The target is a bacterial SnoaL-like domain protein. The binding site is a largely helical patch of its surface, where nonpolar side chains lie among threonines and acidic residues.

Target sequence: MDKTDANKALVADFVRDVLRGENPDKLPEYIAGEDYIQHNVDIADGLTGLTTAFAAMAEQGVAMVYDKVFKVLGQGNFVLVLGDGEFGGKPVAFYDLFRVADGKIAEHWDIIEEIPAESEWANTNGKL

Starting binder, a 91-residue minibinder: MSERKRELKREMREIIKAWEELLKEAEKLGDDEENRRFRKGIRWIEKISRGVFRDAMKKDYTDEELEKVLKVLELMYEIGSKAVRKALAEQ

Predicted starting complex, target first:
């Protein structure tokens, strides 16, 4: 049975609860423990790597604000979330790819890219 | 459970208790929007810490794994404590 819809829901709930901060204490319920594989070169593997990165962002005064989810796309075990917010006081686009295994987020890739001032845009659509 | 694990878990409980006092200190800031946002960030860190702590109490981690968890909890508390002290000093 295809698990695409369940995997999309799991990842959307993770974004809501942890990244958008509705229930951040649920973080370990979403993550595949120390087997979690991270591809952001600034973040170590595992739940402890992820929580260390969250702490380091706070230490540097780098607020990460996840404002709006624009798309949640899935195929099988993979889910891509497109959203926007702030990182370090700058507006950014968040592209987050997740692999889900056994009902847990097992692997993560991201691109975080600054959204330039609207006066710089060649279109009226923006990055999202 | 080993004596090392008991000591590590005791230290984790002390950190979680210390967060209670830190949150009280953060309430001494004023109620403008900037300070409300600041306290929300502090609470986010505290809730992450509580989640990691509860997970460490439930799972059968090795000594090495628990040592890593303790270091993360210590780091999160140090960051929160420095941030709150700085914010209060700047009032």
């Amino acid at each position: 049975m295809d698990k695409t819809d369940a995997n999309k829901a799991l990842v959307a709930d993770f974004v809501r609860d942890v990244l958008r901060g509705e229930n951040p204490d649920k973080l370990p319920e979403y993550i595949a423990g120390e087997d979690y594989i991270q591809h952001n070169v600034d973040i170590a593997d595992g739940l402890t790597g992820l929580t260390t990165a969250f702490a380091a962002m706070a230490e540097q005064g780098v607020a990460m604000v996840y404002d709006k989810v624009f798309k949640v796309l899935g195929q099988g075990n993979f889910v891509l979330v497109l959203g926007d917010g702030e990182f370090g006081g700058k507006p950014v686009a968040f592209y987050d790819l997740f692999r889900v295994a056994d009902g847990k987020i097992a692997e993560h890739w991201d691109i975080i890219e600054e959204i330039p001032a609207e006066s710089e845009w060649a279109n009226t659509n923006g990055k999202l | 459970m080993s004596e090392r694990k008991r000591e590590l878990k005791r230290e984790m409980r002390e950190i979680i208790k210390a967060w209670e006092e830190l949150l009280k200190e953060a309430e001494k800031l004023g109620d403008d929007e900037e300070n409300r946002r600041f306290r929300k960030g502090i609470r986010w860190i505290e809730k992450i810490s509580r989640g990691v702590f509860r997970d460490a109490m439930k799972k059968d981690y090795t000594d090495e794994e628990l040592e890593k968890v303790l270091k993360v909890l210590e780091l999160m508390y140090e960051i929160g404590s420095k941030a709150v002290r700085k914010a209060l000093a700047e009032q």

All structures and binding effects described here were computed, and none were measured.

The starting binder met the site with helices 2 and 3. Helix 2 lay over target P24, L27, P28 and F54, while helix 3 ran along target T48, T51, A55, A58 and E59. Each trial mutated the running best, initially the starting design, and was compared with it. Below, residues belong to the binder unless marked as the target's.

## Trial 1: K47N and D55Y

In helix 2, K47 rested on target P24 and D55 on target P28. Replacing them with asparagine and tyrosine was predicted to be very harmful, and the starting design was kept. The variant could not be placed reliably on the target, so its contacts were unknown. A bulky ring may fit poorly beside target P28, but the two mutations could not be separated.

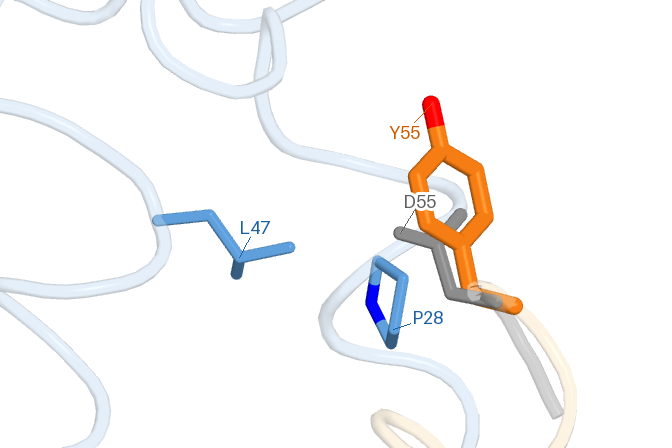
D55Y near target P28 and L47, with the old side chain in gray, the new one in orange and target residues in blue. Each close-up shows one of several predicted models, with close polar atoms joined by dashes; only those that persist from model to model count as bonds in the text.

## Trial 2: K47Y and I48V

Tyrosine replaced K47, which lay against target P24, and valine replaced its neighbor I48, which packed against target P24, L27 and F54. Computed binding went down sharply, and both were discarded. No dependable pose emerged. Valine is a carbon shorter than isoleucine and may have left this nonpolar patch underfilled, though the tyrosine could also have contributed.

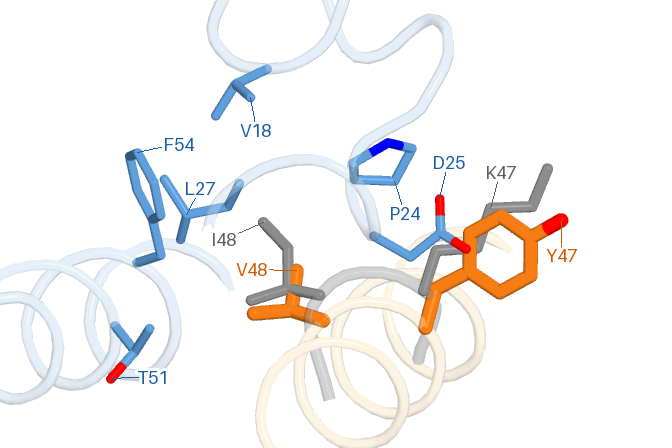
I48V and K47Y with target V18, P24, D25, L27, T51 and F54.

## Trial 3: W44M and I48L

Both mutations kept helix 2 hydrophobic. W44 had hydrogen-bonded to the backbone of target V18 and lain against target P24 and F54, beside I48 on its nonpolar patch. The pair was predicted to impair binding and was dropped. L48 retained isoleucine's partners, whereas M44 touched only target P24. Methionine has neither a broad ring nor a side-chain hydrogen-bond donor, making it the likelier cause.

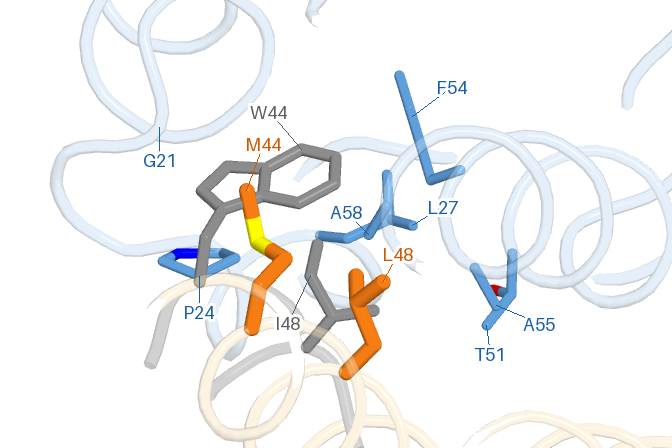
I48L and W44M with target G21, P24, L27, T51, F54, A55 and A58.

## Trial 4: G51I and V72K

G51, in helix 2, only grazed target D25 and P28, while V72, in helix 3, packed against target T48 and T51. Isoleucine and lysine in their places were predicted to impair binding severely, leaving the running best unchanged. The variant's placement was uncertain. Glycine may let the helix approach closely where a branched side chain would collide, and lysine may have brought an unpaired charge into the interface.

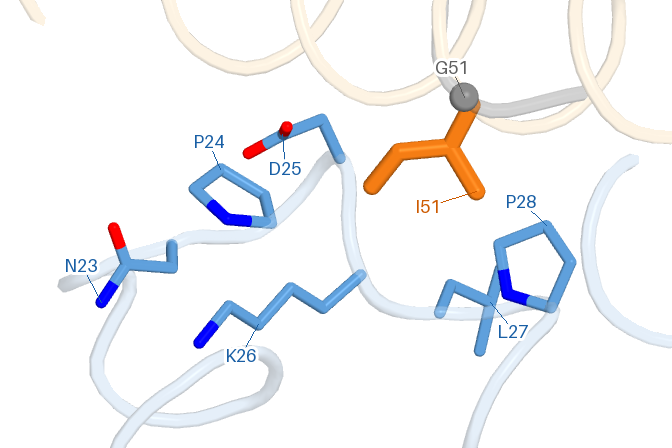
G51I, with the variant laid onto the earlier design's pose, beside target N23, P24, D25, K26, L27 and P28.

## Trial 5: D55N and K68V

D55, lying against target P28, became its neutral amide counterpart, and K68, a helix 3 residue that brushed target T48, became valine. Computed binding fell steeply, and neither mutation was retained. With no trustworthy pose, the contacts offered no explanation for so large an effect.

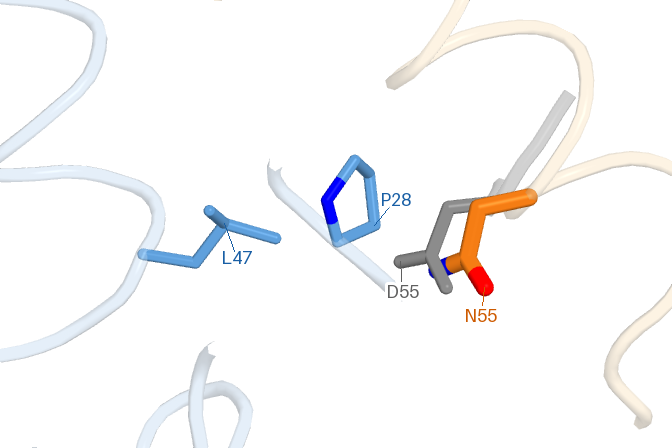
D55N beside target P28 and L47.

## Trial 6: K47R and I79A

Arginine replaced K47 against target P24, and alanine replaced I79, which sat in helix 3 against target A55, A58 and E59. Together they were predicted to improve binding greatly, and the variant became the running best.

R47 kept the proline contact and added a salt bridge to target D25. A79 still touched target A55 and E59, and new packing appeared between I45 and target F54, M76 and target T51, and K82 and target E59. Removing a rigid, branched side chain may have let the helices settle better, although this trial could not divide the credit.

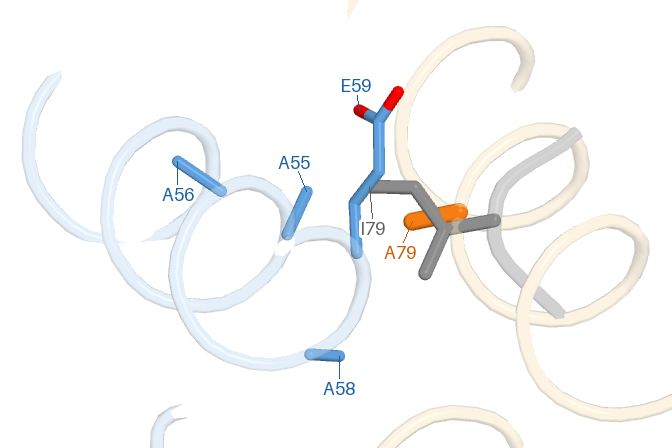
I79A facing target A55, A56, A58 and E59.

## Trial 7: L75N and K82R

In helix 3, L75 had only slight contact with target T52 and A55, and K82 formed a salt bridge with target E59. Changing them to asparagine and arginine was predicted to be harmless but brought no gain, so the running best stood. N75 made no lasting contact, R82 preserved the salt bridge, and A83 now touched target E59. The leucine seemed dispensable, and either basic residue could apparently pair with the glutamate.

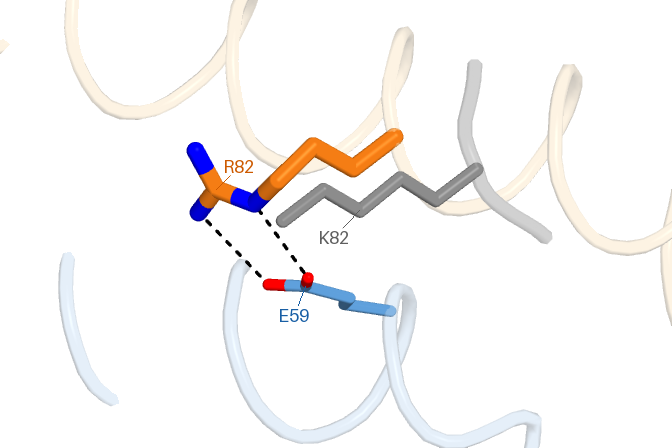
K82R beside target E59.

## Trial 8: R47N and A79K

Asparagine replaced R47, the salt-bridge partner of target D25, and lysine replaced A79 against target A55 and E59. Computed binding hardly moved, and the pair was not adopted. N47 kept only the packing on target P24, while K79 retained alanine's contacts and added a salt bridge to target E59. Nearby, L75 gained packing on target T52 and M76 lost target T51. One salt bridge may have offset the other, or neither mattered much. Position 79 evidently had room for a long, flexible side chain.

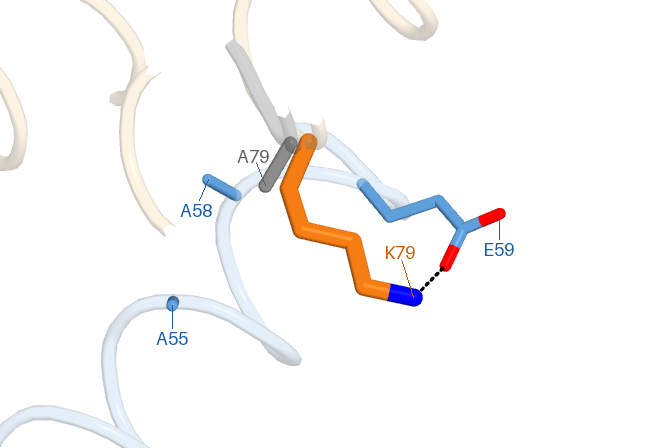
A79K with target A55, A58 and E59.

## Trial 9: G51V and D55K

These mutations lay a turn apart in helix 2, where G51 skimmed target D25 and P28 and D55 leaned on that same proline. The combination was predicted to be highly harmful and was set aside. No convincing pose was found. Crowding by valine would fit trial 4, but loss of the aspartate would equally fit trials 1 and 5.

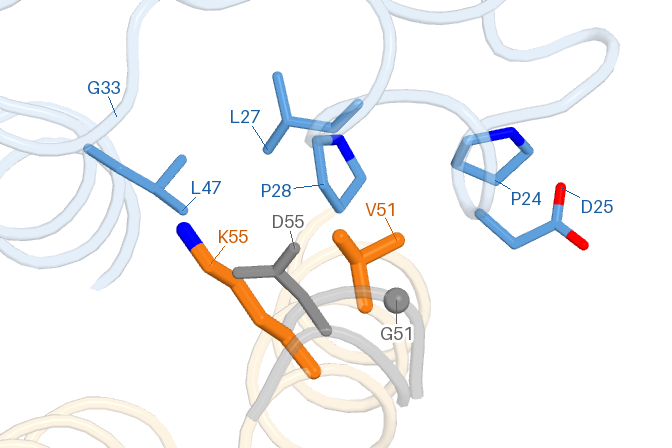
G51V and D55K with target P24, D25, L27, P28, G33 and L47.

## Trial 10: W44Y and M76Q

Tyrosine replaced W44, which bonded to the target V18 backbone and covered target P24 and F54. Glutamine replaced M76, which packed against target T51 from helix 3. Computed binding went down, so the running best was unchanged. Y44 kept all of tryptophan's partners and also reached target G21, while Q76 touched target A55 instead of T51. The smaller ring or the more polar residue at 76 may have packed less well.

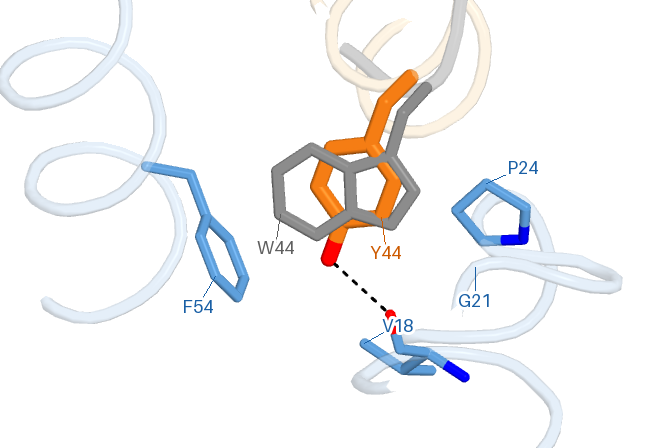
W44Y with target V18, G21, P24 and F54.

## Trial 11: G51Y and V52A

Both helix 2 residues had touched the target lightly, G51 at target D25 and P28, and V52 at target P28 and T51. A large drop in computed binding followed, and the variant was discarded. Its pose was again unresolved. Every enlargement of G51 had now come with this result, suggesting a lack of space, though each had been accompanied by another mutation.

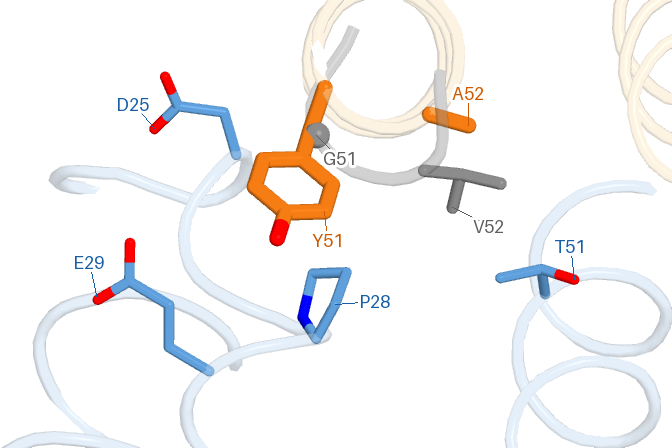
G51Y and V52A with target D25, P28, E29 and T51.

## Trial 12: V72S and A87R

In helix 3, serine replaced V72, which now packed against target T48, and arginine replaced A87, which had no consistent target contact. The pair was predicted to be helpful and was carried forward as the running best.

S72 hydrogen-bonded to target T51, while R87 made no stable contact. K68 and V69 gained packing on target T48, and A79 on target A58, although I45 lost target F54 and A58, and K82 lost its packing on target E59. A small hydroxyl side chain plausibly suited the threonine-rich surface, but an indirect effect of R87 could not be excluded.

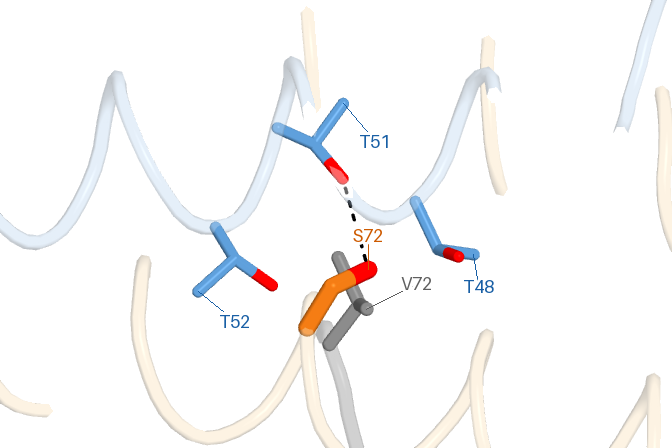
V72S with target T48, T51 and T52.

## Trial 13: R47N and V52S

R47, in contact with target P24 and D25, became asparagine, and V52, at the fringe of target P28 and T51, became serine. The changes were predicted to be harmless, with no advantage over the running best, which was kept. S52 remained peripheral, and N47 held the proline contact without the salt bridge. That bridge thus seemed optional, hinting that I79A had mattered more in trial 6.

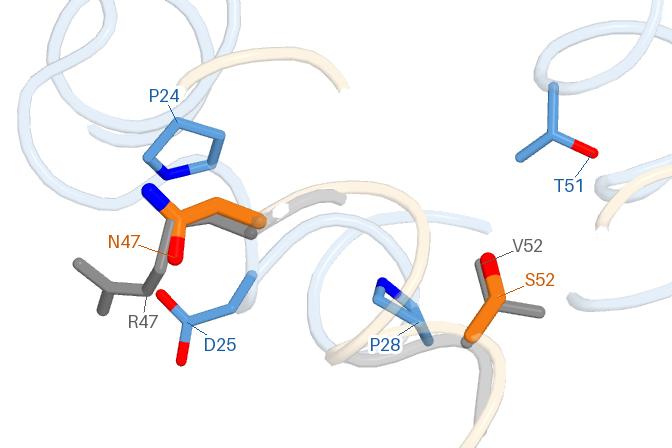
R47N and V52S with target P24, D25, P28 and T51.

## Trial 14: R37K and W44K

Lysines replaced two helix 2 residues: R37, which formed a salt bridge with target loop residue E86, and W44, with its contacts to target V18, P24 and F54. This was predicted to impair binding greatly and was not taken further.

K37 made no lasting contact. K44 kept the backbone hydrogen bond and target P24 but lost target F54. Among other shifts, I48 lost target L27, and K68 and V69 lost target T48. A hydrogen bond was probably no substitute for aromatic packing, though the missing salt bridge may also have counted.

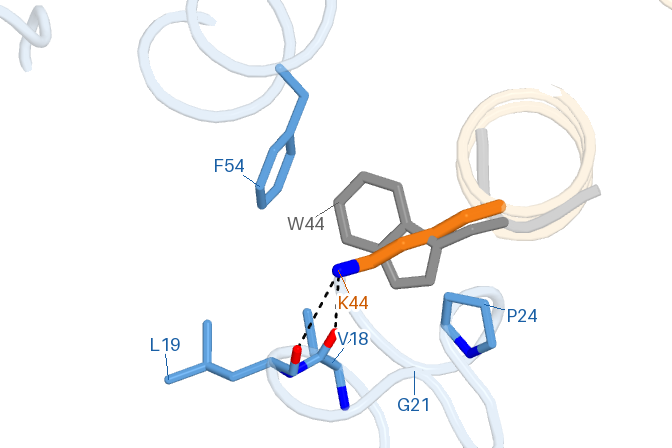
W44K with target V18, L19, G21, P24 and F54.

## Trial 15: R47Y and M76Q

Tyrosine replaced R47 beside target P24 and D25, and glutamine replaced M76, which now spanned target T51 and A55. The pair was predicted to be harmful, and the running best stayed. Y47 touched only target P24 and Q76 only target A55. I48 also lost target F54, and K68 and V69 lost target T48. M76Q was shared with trial 10, casting suspicion on it, but tyrosine at 47 had also accompanied the loss in trial 2.

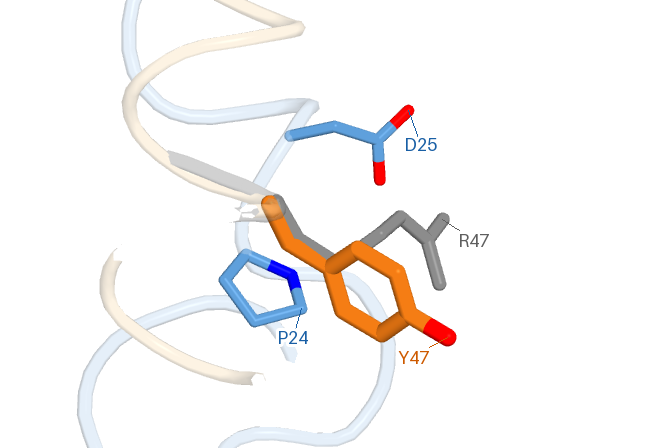
R47Y beside target P24 and D25.

## Trial 16: R47A and E78R

Alanine replaced R47, the partner of target P24 and D25, while E78, a helix 3 residue with no regular target contact, had its charge reversed. Computed binding stayed about level, and neither mutation was kept. A47 still touched the proline, and R78 stayed clear of the target. This supported the view that position 47 needed only modest packing.

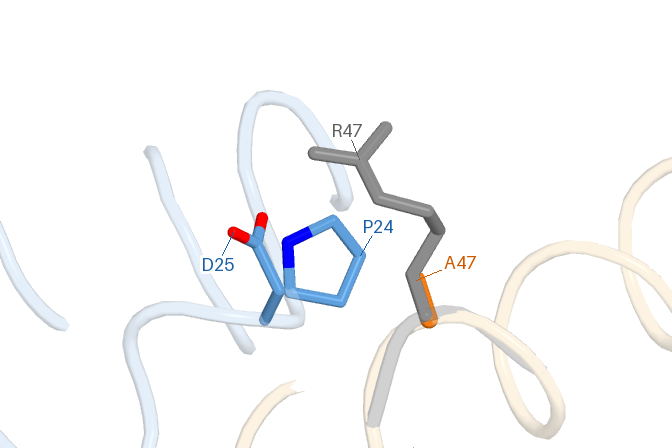
R47A beside target P24 and D25.

## Trial 17: D55S and A79E

Serine replaced D55 against target P28, and glutamate replaced A79, which lay against target A55, A58 and E59. Computed binding declined, and the running best was retained. S55 kept the proline contact. E79 packed only on target A55 and brought its negative charge close to target E59, which lost its salt bridge with K82. Repulsion was a plausible cause, since lysine had been tolerated at 79, but the loss of D55 may have contributed.

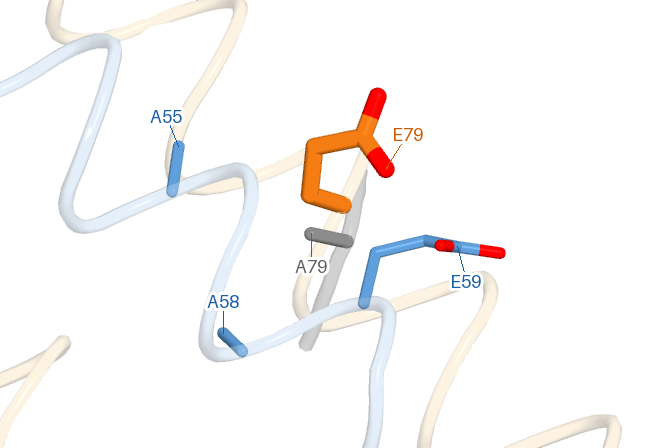
A79E with target A55, A58 and E59.

## What the target wants

The best design overall came from trial 12 and carried K47R, V72S, I79A and A87R. It was predicted to bind far better than the start, with a confidently modelled interface.

Final binder sequence: MSERKRELKREMREIIKAWEELLKEAEKLGDDEENRRFRKGIRWIERISRGVFRDAMKKDYTDEELEKVLKSLELMYEAGSKAVRKRLAEQ

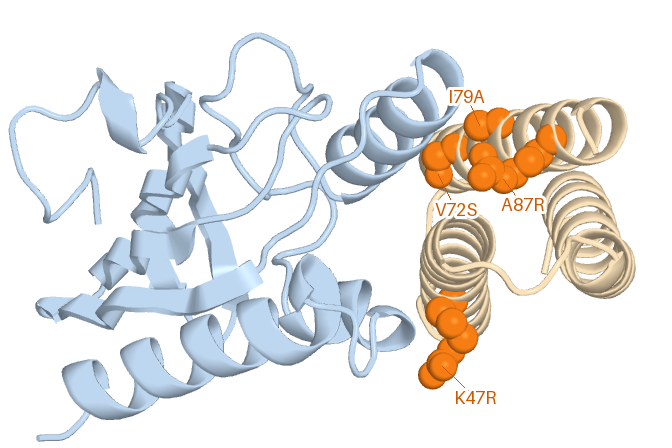
The final complex, with the target in pale blue, the binder in pale orange and side chains that differ from the start as orange spheres.

Because mutations came in pairs, preferences at single positions remain inferences. In helix 2, the predictions favored a nonpolar core of W44 and I48 over target P24, L27 and F54, with the tryptophan also hydrogen-bonding to the target V18 backbone. They favored keeping G51 and D55 near target P28. R37 and R54 supplied salt bridges to target E86 and D25, while position 47 accepted arginine, asparagine or alanine.

In helix 3, the predictions favored a small hydroxyl at 72 for target T51, methionine at 76 across target T51 and A55, alanine at 79 (with lysine tolerated), and a basic residue at 82 for target E59. K68 and V69 completed the packing on target T48.

The changes to avoid, as modelled, were bulk at 51, replacement of W44, I48 or D55, tyrosine at 47, lysine at 72, glutamine at 76, and a negative charge at 79 facing target E59.